A phenylalanine on one of the target's helices stood out at this site, with several side chains of the starting nanobody gathered around it. The target was an anti-anti-sigma factor from Azoarcus, possibly a single domain of the protein. All structures and binding changes described here were computational predictions, and none was observed in an experiment.

Target sequence: MSHPADTDQPDAEDRLRVALTGDVDIYAAETLKAQLLDQLLRTRVLELDLAEVSLIDTAGMQILVLLKRTAEREGRELRLSQHSATAAEAIQFLGLGPFFGDPLPIQPQWT

Starting nanobody: DVQLQASGGGSVQAGGSLRLSCVASQNIASLGAVGWYRQVPGSQRERVALIWDGEATYAGSVEGRFTISRDNAKNSIYLQMNNLKPEDSAVYYCRAGDRRFYWGQGTQVTVSS

Computed backbone of the complex, before any changes:
Amino acid sequence: MSHPADTDQPDAEDRLRVALTGDVDIYAAETLKAQLLDQLLRTRVLELDLAEVSLIDTAGMQILVLLKRTAEREGRELRLSQHSATAAEAIQFLGLGPFFGDPLPIQPQWT
Amino acid sequence: DVQLQASGGGSVQAGGSLRLSCVASQNIASLGAVGWYRQVPGSQRERVALIWDGEATYAGSVEGRFTISRDNAKNSIYLQMNNLKPEDSAVYYCRAGDRRFYWGQGTQVTVSS
């Protein structure tokens, strides 16, 4: 046991919040995919805070889609929150708002 | 920045066909997403067709009648529109990107009964 609370609290991992920062793109993709899948499978609810996402390309979006599909298959929950303008625009462009189900800020160029 | 130039709009009778083209100013072969949108005056732009993650998807109202395609060698995105209906009348816009997403200029499609 690395820490008594960690061993005594398996339900303390029912919710994890992870901040994504900077570029969520093809160059970060393999490392980020491995990390986020591991975290998703260790918790009932994984919340990804997108406030500090400065760029997300289509490879980055594929990782978020993979996480969502994996959560549904494994009976877990993925939540996206605090979307940066860039992250919200990518989700809206790809038509993934209903797929993810999280609230998105409204972009002026979409009205 | 990527510039997108859409063309191929025009007037057609219901039941007719049109093919829209969109040419990018630089190579988009590595881009992950390309799509077509349309706007009727007084409404928001709506997605009509999208190629992303190796798949083409369509709005329900156009499925089976419209086909999106891309030709990376020509830096071009196409929308083949068959069996056109008056409700397909709109300004059509292409959009494409990977890290950033760019709009093309609109091209008017008018379908008369």

Residues are numbered sequentially along each chain, without an antibody numbering scheme. The phenylalanine, target Phe93, was contacted by the nanobody's Ala33, Tyr37, Leu50, Arg95 and Phe101. Nearby lay a helix carrying target Thr58, Met61, Gln62 and Val65, and an acidic region made up of Asp23, Asp25 and Asp57. Each candidate added one nanobody mutation to the best design so far and was compared with that design.

## Candidate 1: F101S

F101S was predicted to be deleterious. Phe101, in CDR3, had rested against target Thr58, Ala90 and Phe93, and with serine the complex could not be modelled with confidence. A small polar side chain probably could not cover this largely nonpolar surface. The starting design was retained.

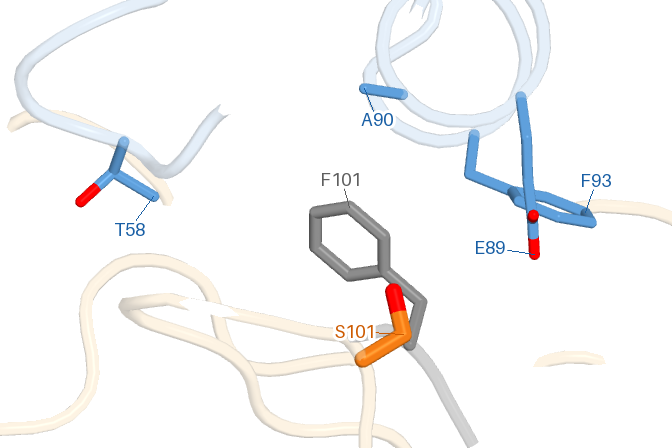
F101S beside target Thr58, Glu89, Ala90 and Phe93, with the old side chain in gray, the new one in orange and target residues in blue. Only one of the repeated predictions is pictured each time, with dashes for its possible hydrogen bonds; some don't hold up in repeat predictions, and the text doesn't count them.

## Candidate 2: G54D

The G54D mutation was predicted to be neutral and was not kept. Neither glycine nor aspartate at this CDR2 position made a lasting contact with the target, so the new charge had no evident partner. Elsewhere, nanobody Asp98 stopped packing against target Thr58.

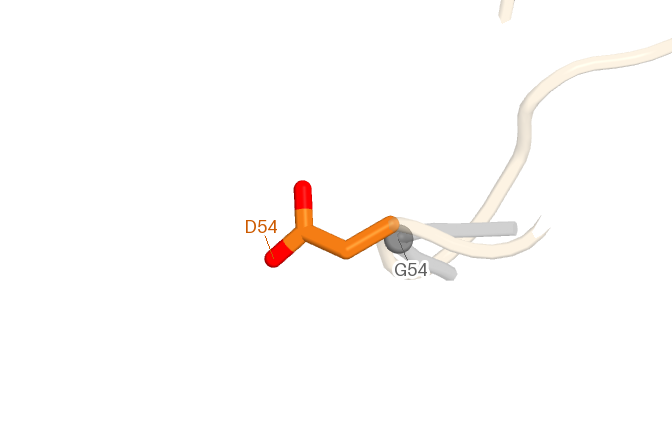
G54D, with no target residue near enough to be drawn.

## Candidate 3: D98G

For D98G, the prediction was deleterious. Asp98 in CDR3 had hydrogen-bonded to target Thr58, including its backbone, while sitting close to the like charge of target Asp57. Glycine removed that charge but gave no reliable binding arrangement. Losing the polar side chain and loosening the loop may have outweighed any relief from repulsion. The mutation was discarded.

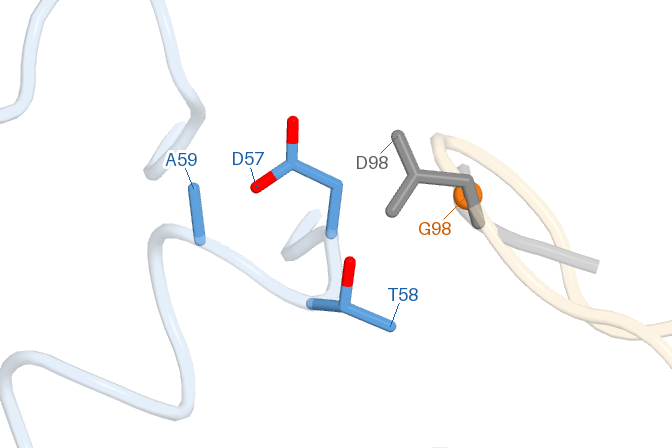
D98G near target Asp57, Thr58 and Ala59.

## Candidate 4: D98H

D98H was predicted to be neutral. Histidine hydrogen-bonded to target Asp57 and Thr58, packed against Asp57 and made a backbone-to-backbone bond with Thr58. Framework Arg45 also reached target Trp110. Taken with the glycine result, this suggested that the position benefited from a hydrogen-bonding side chain, which did not have to be acidic. Asp98 stayed.

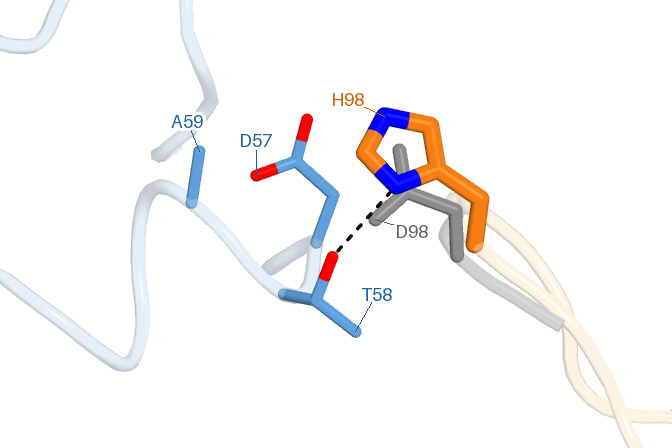
D98H near target Asp57, Thr58 and Ala59.

## Candidate 5: R99L

A deleterious effect was predicted for R99L. Arg99 in CDR3 had formed salt bridges with target Asp23 and Asp25 and leaned on Leu55. The leucine variant could not be placed on the target with any certainty. Leucine offers nonpolar surface but cannot pair with carboxylates, so the loss of charge complementarity was the likely cause. Arginine was retained.

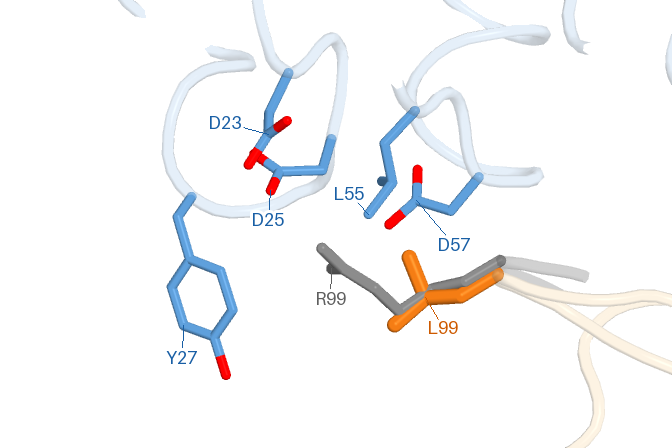
R99L with target Asp23, Asp25, Tyr27, Leu55 and Asp57.

## Candidate 6: F101V

F101V was predicted to be deleterious and was dropped. Like serine, valine left the binding mode uncertain. It is hydrophobic, but short and branched, and probably could not span target Thr58, Ala90 and Phe93 as the phenyl ring had. Nonpolar character alone did not appear to be enough.

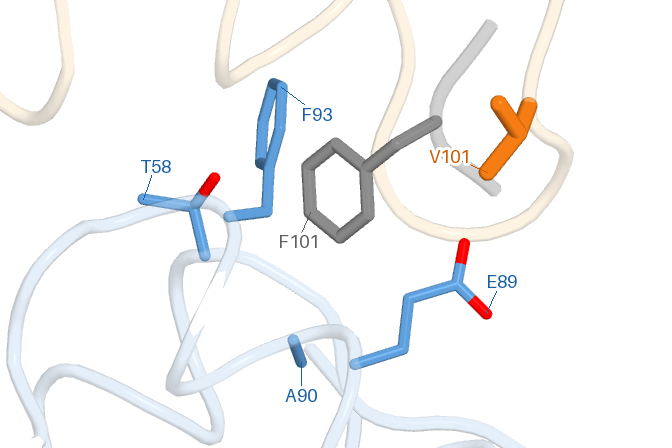
F101V beside target Thr58, Glu89, Ala90 and Phe93.

## Candidate 7: G97T

The prediction for G97T was deleterious. Gly97 in CDR3 had only grazed target Thr58, and threonine yielded no dependable model of the complex. So slight a contact did not explain the result, although a side chain that branches next to the backbone may have suited the loop poorly. The mutation was not adopted.

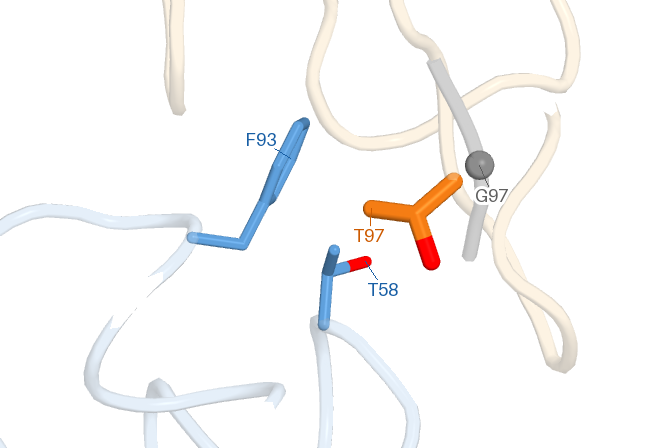
G97T near target Thr58 and Phe93.

## Candidate 8: R95I

R95I came out as neutral in the prediction. Arg95 in CDR3 had formed a salt bridge with target Glu89 and packed against Phe93 and Trp110, whereas isoleucine kept only the Phe93 contact. Nanobody Trp103 moved into contact with Phe93 as Ala33 lost it, and Trp52 and Asp98 no longer packed against target Thr58. The salt bridge therefore seemed dispensable, but with no gain the starting design remained in place.

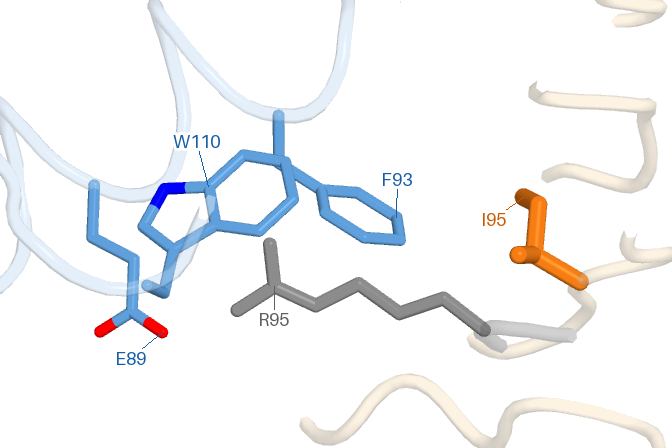
R95I with target Glu89, Phe93 and Trp110.

## Candidate 9: V34R

V34R was predicted to be neutral. This CDR1 position had no persistent target contact as either valine or arginine, and the only change at the interface was that nanobody Asp98 stopped packing against target Thr58. The added positive charge apparently reached none of the target's acidic residues, and it was not carried forward.

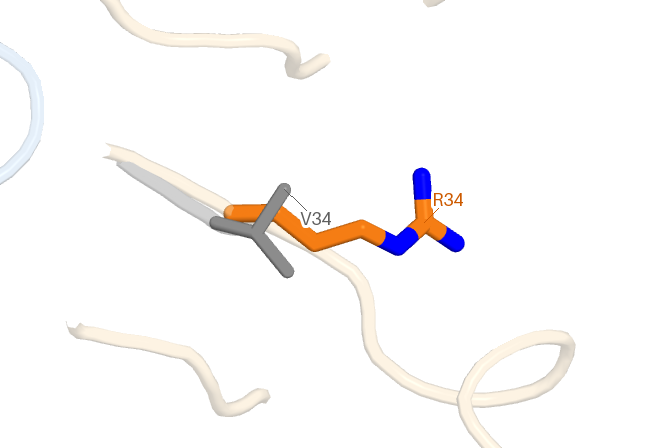
V34R, with no target residue close enough to appear.

## Candidate 10: R95F

With R95F, the predicted effect was deleterious. Arginine's contacts with target Glu89, Phe93 and Trp110 gave way to a complex that could not be confidently modelled. Since isoleucine had been tolerated, loss of charge was an unlikely explanation on its own. A broad, rigid ring may have fitted badly beside the target's aromatic residues. Arg95 was kept.

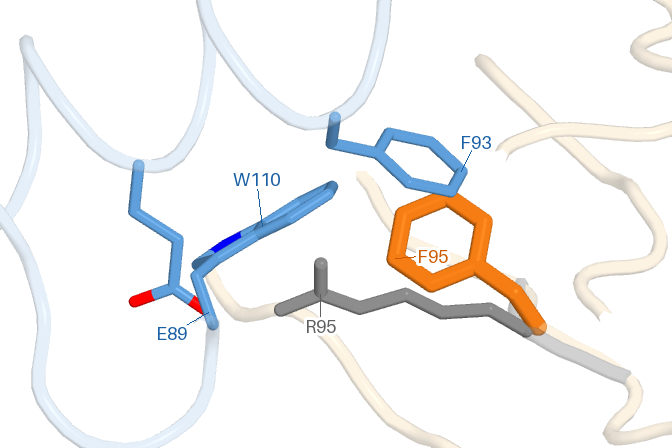
R95F, with the variant laid onto the earlier design's pose, beside target Glu89, Phe93 and Trp110.

## Candidate 11: L31R

L31R was predicted to be beneficial. Leu31 in CDR1 had made no consistent contact, while arginine formed a salt bridge with target Asp57, packed against Ile26 and hydrogen-bonded through its backbone to Thr58. Nanobody Arg45 gained contact with target Trp110 and Arg99 with Asp57, and Asp98 exchanged its packing against Thr58 for a backbone-to-backbone bond. Unlike the arginine at position 34, this one reached an acidic partner, which plausibly accounted for the gain. It became the best design so far.

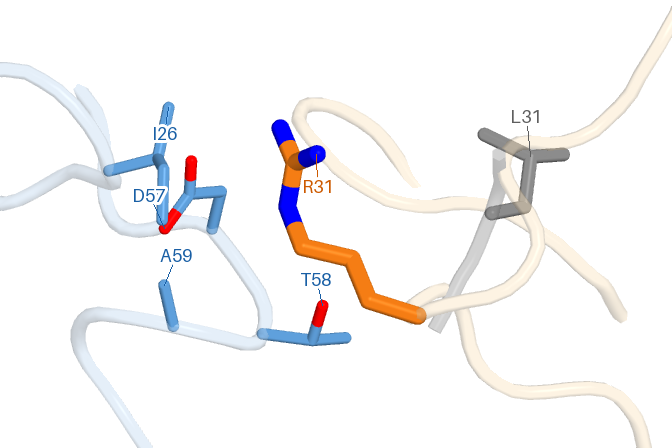
L31R, with the old binder laid onto the new pose, near target Ile26, Asp57, Thr58 and Ala59.

## Candidate 12: W52N

W52N was predicted to be strongly deleterious. Trp52 in CDR2 had covered target Thr58, Met61, Gln62, Val65, Leu94 and Leu96, bridging two helical segments. With asparagine, no trustworthy arrangement emerged. A small amide presumably could not replace the indole across this wide, mostly hydrophobic patch, and the mutation was rejected.

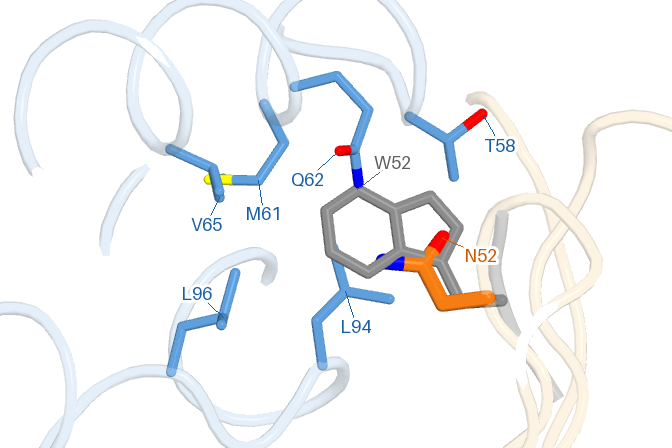
W52N with target Thr58, Met61, Gln62, Val65, Leu94 and Leu96.

## Candidate 13: F101M

The F101M mutation was predicted to be deleterious and was set aside. Methionine still touched target Phe93 but lost phenylalanine's contacts with Thr58 and Ala90. Nanobody Leu50 also came away from Phe93, and Asp98 lost its hydrogen bond to the Thr58 backbone. Together with serine and valine, this suggested that the position needed the breadth of an aromatic ring.

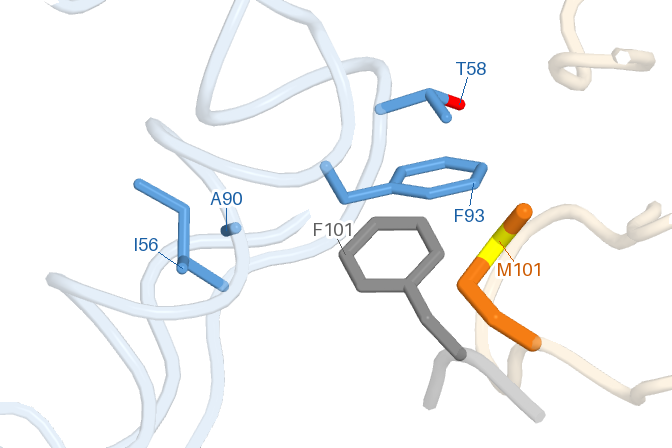
F101M beside target Ile56, Thr58, Ala90 and Phe93.

## Candidate 14: D53Y

A neutral effect was predicted for D53Y. Asp53 in CDR2 had both hydrogen-bonded to and packed against target Gln62, and tyrosine kept only the packing. The hydrogen bond thus appeared to contribute little, and the ring found no new partner. The L31R design remained the best so far.

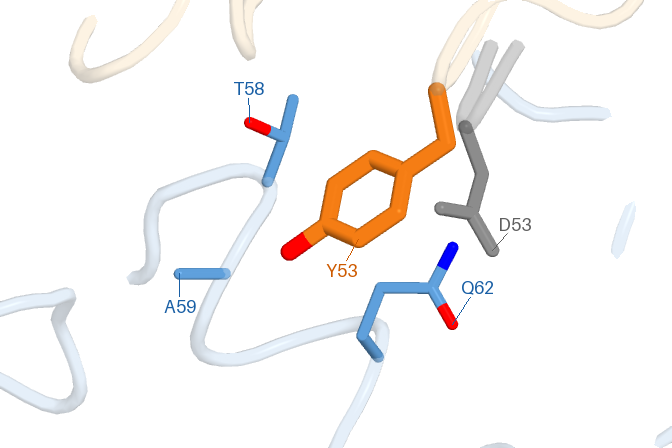
D53Y near target Thr58, Ala59 and Gln62.

## Candidate 15: G97W

G97W was predicted to be beneficial. Where glycine had just brushed target Thr58, tryptophan packed against Ile56, Asp57, Thr58, Ala90, Phe93 and Leu94. Framework Arg47 gained hydrogen bonds to the backbone of target Gln92 and Phe93, and Trp52 gained one to Thr58. Nanobody Asp98 no longer sat near the like charge of Asp57 but lost its backbone-to-backbone bond with Thr58, and Arg31 left target Ile26.

The indole seemed to fill a space between the target's loop and helices that threonine would have been too short to span. G97W joined L31R in the best design so far.

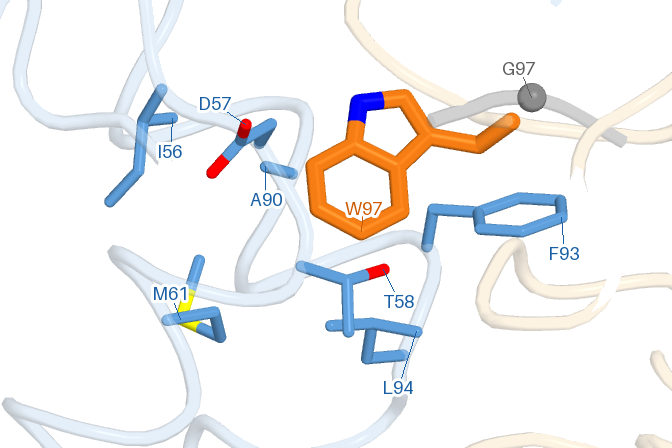
G97W among target Ile56, Asp57, Thr58, Met61, Ala90, Phe93 and Leu94.

## Candidate 16: D53I

For D53I, the predicted effect was beneficial, and the mutation was kept. Aspartate's hydrogen bond to target Gln62 disappeared, and isoleucine made only glancing contact with Thr58 and Gln62. These contacts did not explain the gain. Removing a negative charge near an acidic target could not be the whole answer, since tyrosine had done so to no effect, though that was before Trp97 was present.

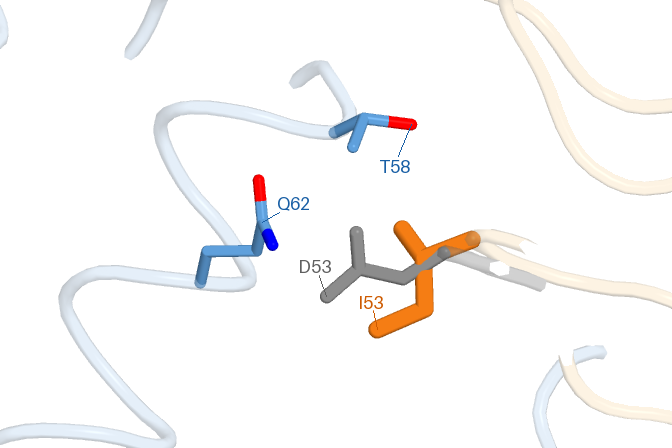
D53I near target Thr58 and Gln62.

## What the predictions favored

The best design overall carried L31R+D53I+G97W. It was predicted to be a large improvement on the start, with moderate confidence in its modelled interface.

Final nanobody: DVQLQASGGGSVQAGGSLRLSCVASQNIASRGAVGWYRQVPGSQRERVALIWIGEATYAGSVEGRFTISRDNAKNSIYLQMNNLKPEDSAVYYCRAWDRRFYWGQGTQVTVSS

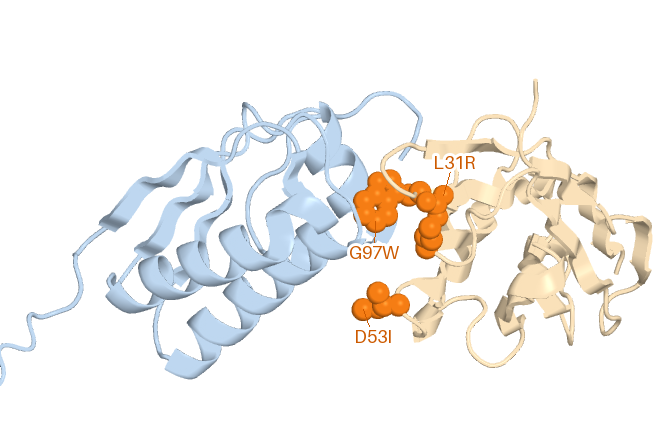
The whole final complex, with the target in pale blue, the nanobody in pale orange and the side chains that differ from the start as orange spheres.

The predictions favored large aromatic side chains over the target's nonpolar surface. Nanobody Trp52 covered target Met61, Leu94 and Leu96, Trp97 reached from Ile56 to Phe93, and Phe101 lay against Glu89 and Phe93. Ala33, Tyr37, Leu50 and Arg95 completed the enclosure of Phe93, while Arg45, Arg95 and Trp103 met target Trp110.

At the acidic region, the predictions favored arginines within reach of the aspartates. Nanobody Arg99 finished paired with target Asp25 and Asp57. Arg31 had bridged to Asp57 when introduced, but retained only its backbone bond to Thr58 in the final model. Position 53 did best with isoleucine, for unclear reasons, and added charges at the noncontacting positions 34 and 54 brought nothing.

The changes to avoid, by these predictions, were smaller or nonaromatic side chains at nanobody positions 52 and 101, loss of the positive charge at 99, phenylalanine at 95, threonine at 97 and glycine at 98.